Minibinder variants against a Peptidase M15A domain protein

The target is a Peptidase M15A C-terminal domain-containing protein from Bacillota.

Target sequence: MEKLDIQVFDGQITPHFNIKEFRCKANGEVLVNAAVIDHIRRLEKFRDWYGRPMLVNSGYRTPAYNKQIGGAANSYHIQGIAADIALPMAEFSGYTPARRNEFLNNIRDKWTQLCNADGLGGGVGFYNTFFHLDSRKTAAFWDERTK

Starting binder: RLILDKDVVERMKRLSDLSAKNGGENVIENPAPLKPGKNALNVDFRYKGVLRQFRLIFFDGKVTVEQVPLQ

Predicted structure:
């Protein structure tokens, strides 16, 4: 039985993102493949436009962890090509409902533009304290803020 | 712990075995030309009790594996 151990030595993928920011919260595992790297590069382009720090609340999820927290069975977090980004609540909480919608709709439009440029549809989800961006092939949008 | 595609892991195993046969010298296989970029991931790879370091370079949808000297 061969023992194999692989660890990241230097994980800075783009100027603003290190791969460790996308580690699975349950066990610290880091998933890396070409699609994951392309996704992180796309997040860097989004970050350049967005102009704010991006705190990754959730990146890669193991299938077991995804199930534990109630994630969808086919979540793109399991493939490592999804990121939940914290909303800037100090700023966002002070917005009118119309301004909140404008802010979130601009996020959706920009992520969709970046995905389309690479032949992807992209996924965008709105939540009360974060937004979800993923690099899926066929476009998807949802709004889970109502409760 | 780092999760990589199986074919990438198998390439690192093969390079480690070749290095061992060559008295521990770095064995570099250049399967495709690389374009300049910042998308390199440096990894520590312990296999068969030996620590080696690899650079993974992600460009144009491809991954290149390059053994590098231990730091």

All structures and binding effects here are computed predictions, not measurements.

Step 1 applies R1K and N42E to the starting binder, and computed binding goes up sharply. In the binder's N-terminal loop, Lys1 gives up the arginine's salt bridge to target Asp5 and hydrogen bond to target Leu4. On the first strand, Glu42 keeps the backbone pairing with target Phe9 and Asp10 but brings a like charge near the latter. These contacts do not explain the gain. The double mutant becomes the reference, the design that is mutated and compared against.

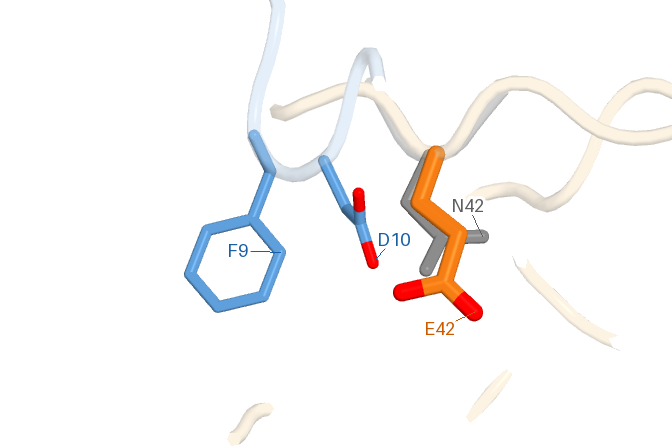
N42E beside target Phe9 and Asp10, with the old side chain gray, the new one orange and target residues blue. Here and below, any dashes link polar atoms that lie close in one sampled model; the description keeps to bonds found in a majority of the models.

Step 2, L2V, outperforms the reference in silico. The shorter loop side chain still touches target Ile6, Val8 and Val32, trades Val30 for Gln7, and has a backbone hydrogen bond to Ile6. Binder Lys1 gains a backbone bond to target Gln7, suggesting that valine lets the loop settle against this target strand. Val2 is carried forward.

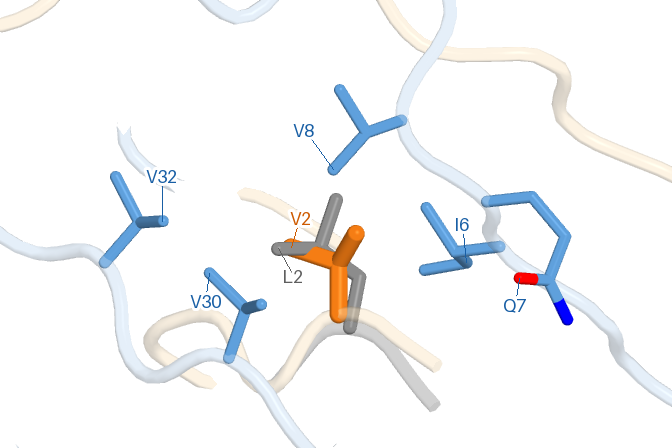
L2V among target Ile6, Gln7, Val8, Val30 and Val32.

Step 3 pairs I3V with L41H, and computed binding drops steeply. Binder Val3 preserves the loop's contacts. On the first strand, His41 retains target Ile13 but loses Val32, and neighbouring Glu42 loses its backbone bond to target Asp10. A polar ring probably suits this hydrophobic spot poorly. Neither mutation is kept.

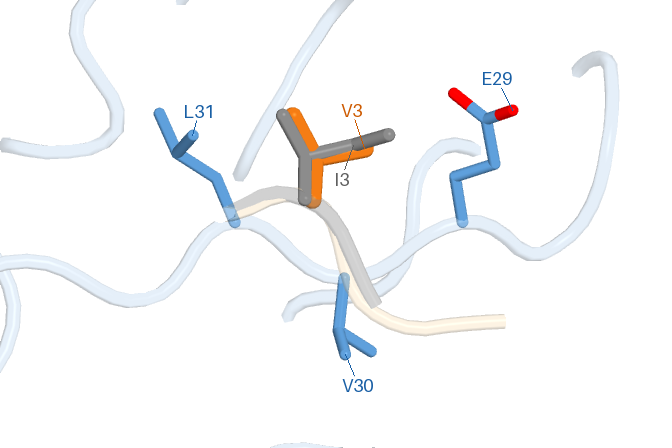
I3V with target Glu29, Val30 and Leu31.

In step 4, E42I leaves computed binding about level. Isoleucine removes the like charge near target Asp10 and maintains the backbone bonds to Phe9 and Asp10, so that repulsion appears to cost little. Glu42 stays.

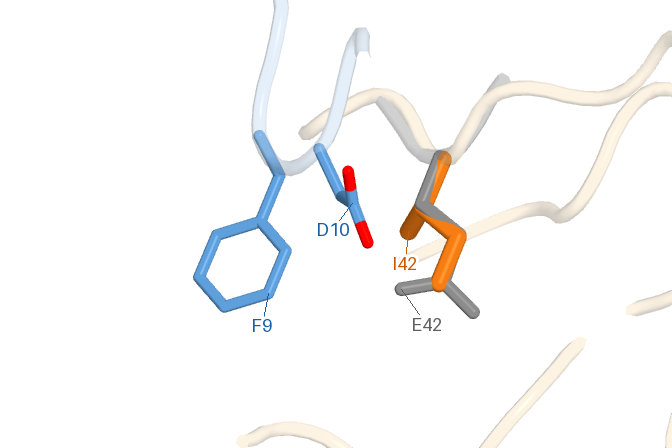
E42I next to target Phe9 and Asp10.

Step 5 combines V2F and A40H and underperforms badly in silico. Binder Phe2 reaches target Lys20 and Val30 but loses Val32 and the backbone bond to Ile6. On the first strand, His40 has no stable contact where alanine had only glancing ones. The bulky phenyl ring may displace the loop, though its effect is not isolated. Both are dropped.

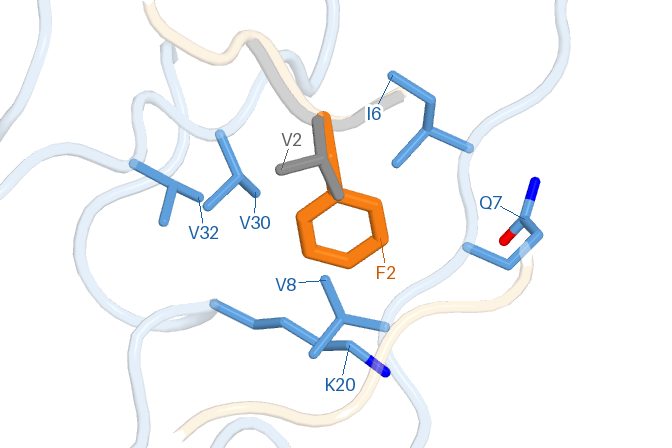
V2F amid target Ile6, Gln7, Val8, Lys20, Val30 and Val32.

Step 6, K13I in the first helix, ties with the reference in silico. Lysine only grazes target Leu4 and isoleucine finds no lasting partner, consistent with a peripheral position. Lys13 remains.

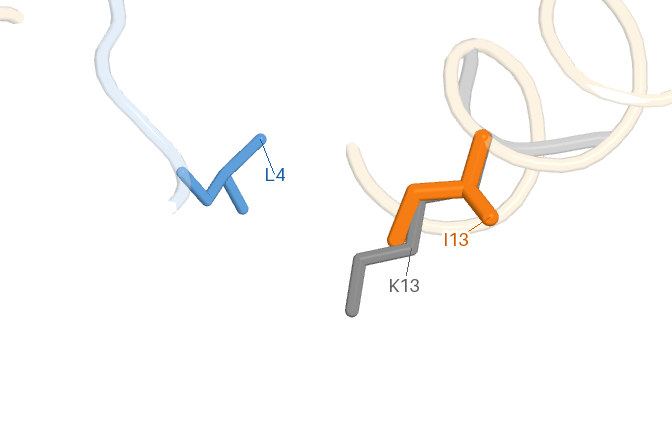
K13I near target Leu4.

With D5E and D44R in step 7, computed binding hardly moves. Glu5 in the binder loop rests against target Asn33, which aspartate only skimmed. On the first strand, Arg44 keeps the backbone bond to target Gln7 and the contact with Phe9, neither of which seems to need a particular charge. The reference stands.

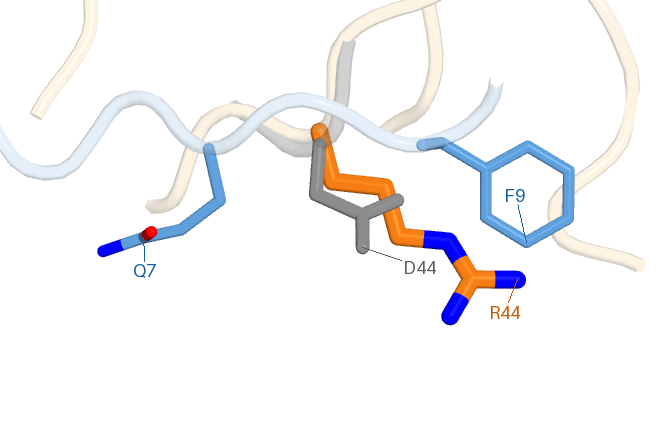
D44R alongside target Gln7 and Phe9.

Step 8 introduces V2L, G37L and Y47W, and computed binding falls a long way. Leu2 undoes the favorable valine, and binder Lys1 loses its bond to target Gln7. On the first strand, Trp47 forfeits the tyrosine's hydrogen bond to target Glu2 and its packing against Glu2 and Leu4. Loop residue Leu37 holds no steady contact. The cost may be shared, and none is retained.

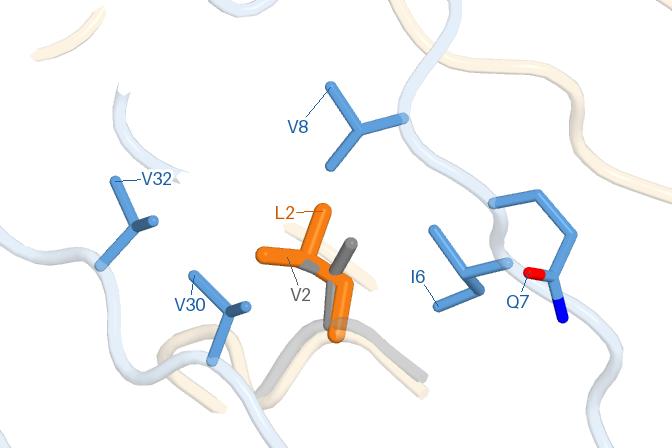
V2L with target Ile6, Gln7, Val8, Val30 and Val32.

Step 9, I3T with D5M, underperforms by a wide margin in silico. Binder Thr3 keeps its backbone bonds but no longer lies against target Glu29, while Met5 meets target Asn33. Binder Val2 also loses target Val8 and Val32, so the pair may shift the loop off its hydrophobic seat. Both are discarded.

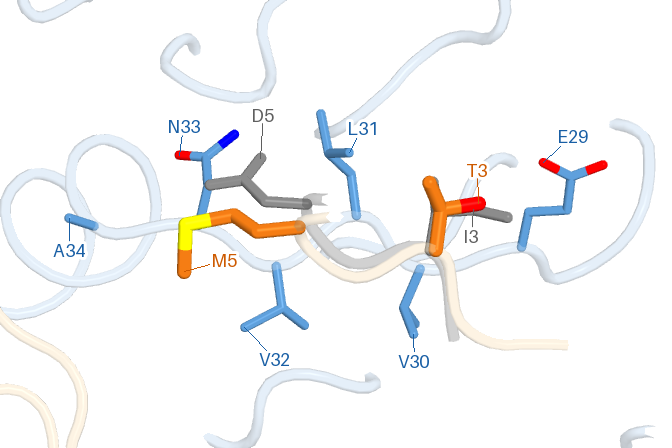
I3T and D5M along target residues Glu29 through Ala34.

Step 10 brings K1R, K38E and L41V, and computed binding goes up. Binder Arg1 forms a salt bridge with target Glu29 and gives up the bond to Gln7. Loop residue Glu38 has no stable contact, and Val41 keeps target Ile13 but not Val32. Elsewhere, binder Asn39 gains a hydrogen bond and packing with target Ile13, and binder Lys13 a salt bridge with target Glu2. The smaller Val41 might let its strand sit closer, but no mutation can be credited alone. All three enter the reference.

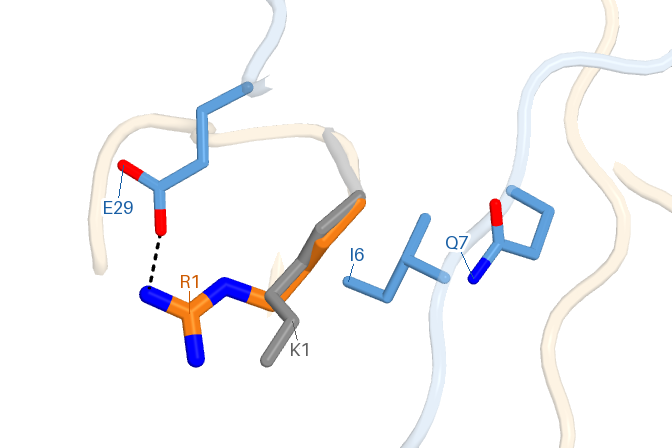
K1R with target Ile6, Gln7 and Glu29.

In step 11, L4W and E42M send computed binding sharply down. Met42 keeps the strand pairing, whereas Trp4 in the binder loop holds target Ile6 but loses Val32. Binder Val2 also loses target Val32, and Val41 loses target Ile13. Crowding by the indole ring is a plausible cause. The reference is unchanged.

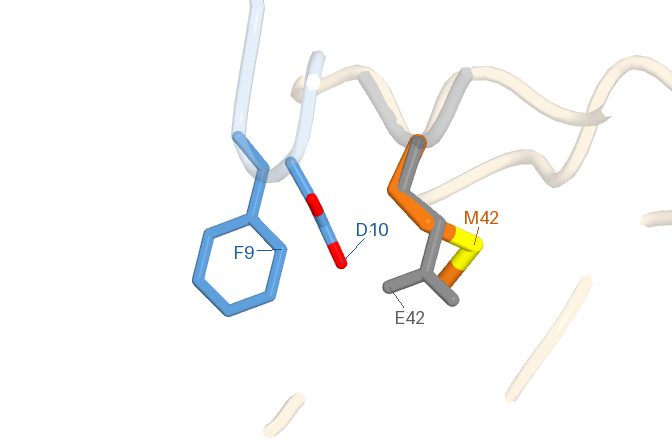
E42M beside target Phe9 and Asp10.

Step 12 makes N39G, F58N and G61N, and the variant greatly underperforms in silico. On the first strand, Gly39 loses the asparagine's hydrogen bonds to target Ile13 and Arg41. On the second, Asn58 bonds to target Ala34 and Asp38 but surrenders the phenylalanine's contacts with Val32 and Asn33. Loop residue Asn61 only brushes the target. The new polar bonds apparently cannot replace what is removed, and none of the three is kept.

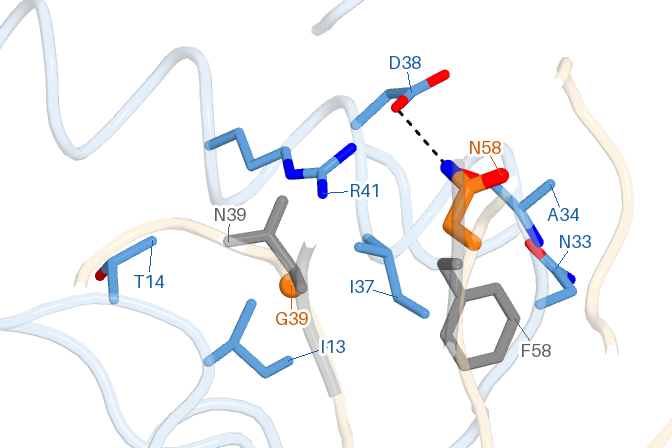
F58N and N39G with target Ile13, Thr14, Asn33, Ala34, Ile37, Asp38 and Arg41.

Step 13, R1Q plus R46V, roughly matches the reference in silico. Binder Gln1 exchanges the salt bridge to target Glu29 for hydrogen bonds with target Leu4 and Gln7, perhaps an even trade. On the first strand, Val46 preserves the backbone bond to target Asp5 and adds packing there. Neither is adopted.

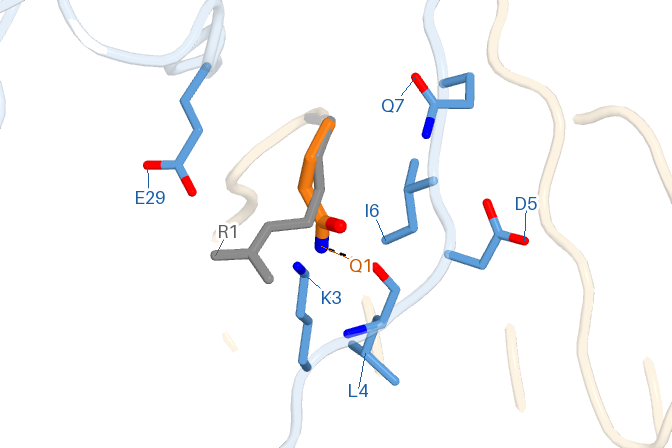
R1Q near target Lys3 through Gln7 and Glu29.

Step 14 tests K13L with V41E, and computed binding goes down heavily. Binder Leu13 cannot form the salt bridge to target Glu2. Glu41 leaves target Ile13 to bond with the Gly11 backbone, and binder Glu42 comes away from target Asp10. This echoes His41 and suggests that polarity here disturbs strand pairing, although the lost salt bridge may contribute. Both are set aside.

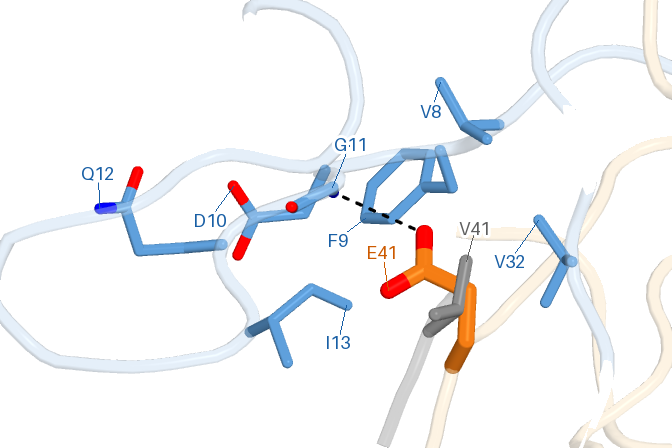
V41E with target Val8 through Ile13 and Val32.

After I3M and Y47Q in step 15, computed binding is much the same. Binder Met3 covers target Glu29 and Leu31 as isoleucine does. Gln47 stays against target Leu4 and hydrogen-bonds to Glu2, so both seem adequate substitutes. The reference holds.

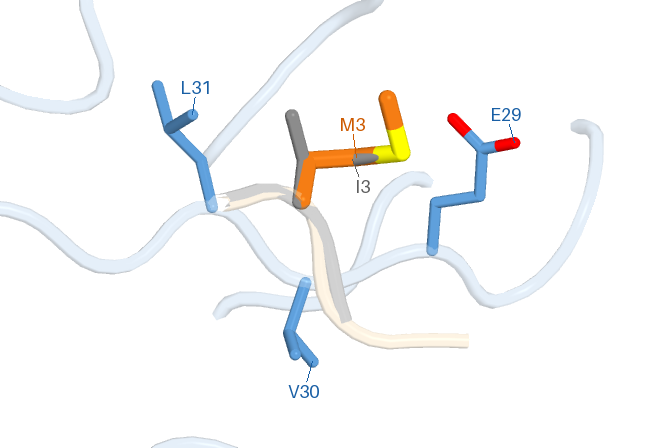
I3M against target Glu29, Val30 and Leu31.

Step 16, R1K with L4M, makes no clear difference in silico. Flexible Met4 retains the leucine's contacts with target Ile6 and Val32. Binder Lys1 regains the bond to target Gln7, while the salt bridges to target Glu29 and Glu2 disappear, suggesting that neither is essential. The mutations are not carried forward.

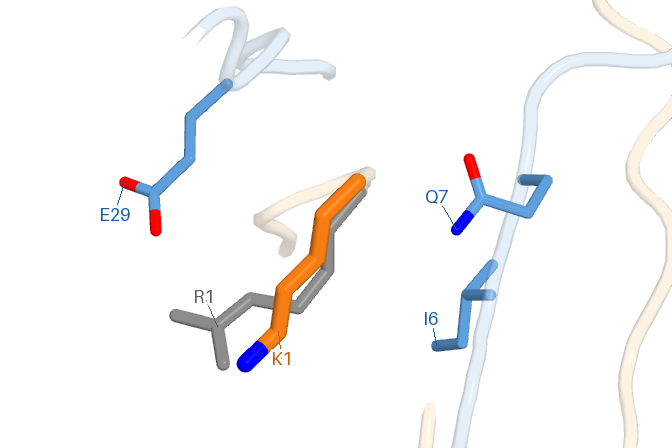
R1K near target Ile6, Gln7 and Glu29.

Step 17 is L4W alone, which strongly underperforms the reference in silico. Binder Trp4 still touches target Ile6 and Val32, so the contacts do not explain the drop, though its bulk may fit poorly. This mutation could by itself account for step 11. The binder keeps Leu4.

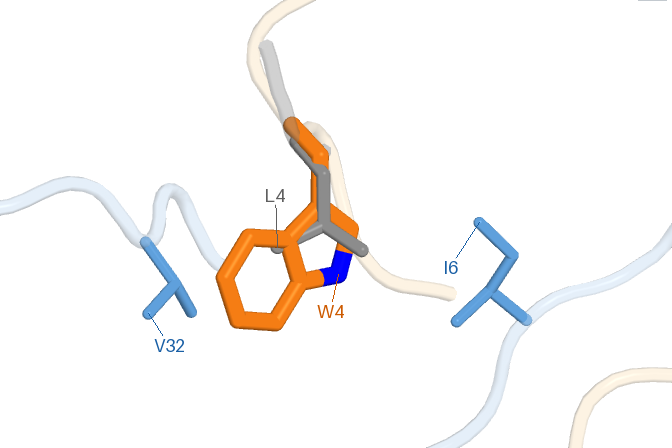
L4W with target Ile6 and Val32.

In step 18, I3S leaves computed binding essentially unchanged. Binder Ser3 keeps the backbone bonds to target Val30 and Val32, still touches Leu31, and replaces packing against Glu29 with a hydrogen bond. The backbone seems to matter more here than a hydrophobic side chain. Ile3 stays.

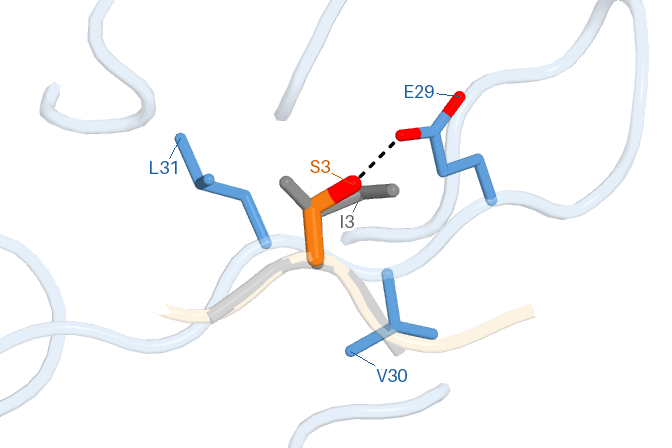
I3S beside target Glu29, Val30 and Leu31.

The best design overall is the reference from step 10, which far outperforms the start in silico and has a confidently predicted interface. It carries L2V, K38E, L41V and N42E, with position 1 back at arginine.

Final binder: RVILDKDVVERMKRLSDLSAKNGGENVIENPAPLKPGENAVEVDFRYKGVLRQFRLIFFDGKVTVEQVPLQ

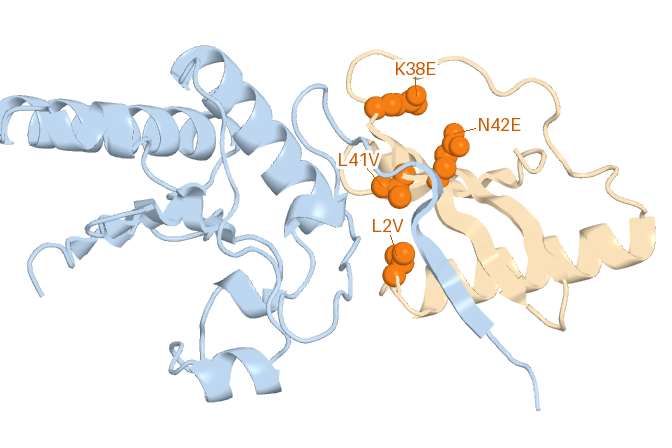
The final complex, with the target pale blue, the binder pale orange and side chains that differ from the start as orange spheres.

The predictions favor a binder that grips this target through backbone pairing: binder residues 42, 44 and 46 along target Asp5 to Asp10, and residues 1 to 3 with target Ile6, Val30 and Val32. The hydrophobic patch around target Ile6, Val8 and Val32 prefers modest side chains, with valine better than leucine at binder position 2, and leucine or methionine at 4. On evidence from combined mutations, position 41 is best kept aliphatic against target Ile13, and binder Asn39 and Phe58 are worth preserving for hydrogen bonding and aromatic packing, respectively, near target Ile37.

Binder positions 1, 3, 13, 42, 44, 46 and 47 each accept some substitution with little change in predicted binding. The clearest thing to avoid is tryptophan at 4. Phenylalanine at 2, histidine or glutamate at 41, tryptophan at 47, and threonine at 3 with methionine at 5 are also suspect, though each appears only alongside other mutations.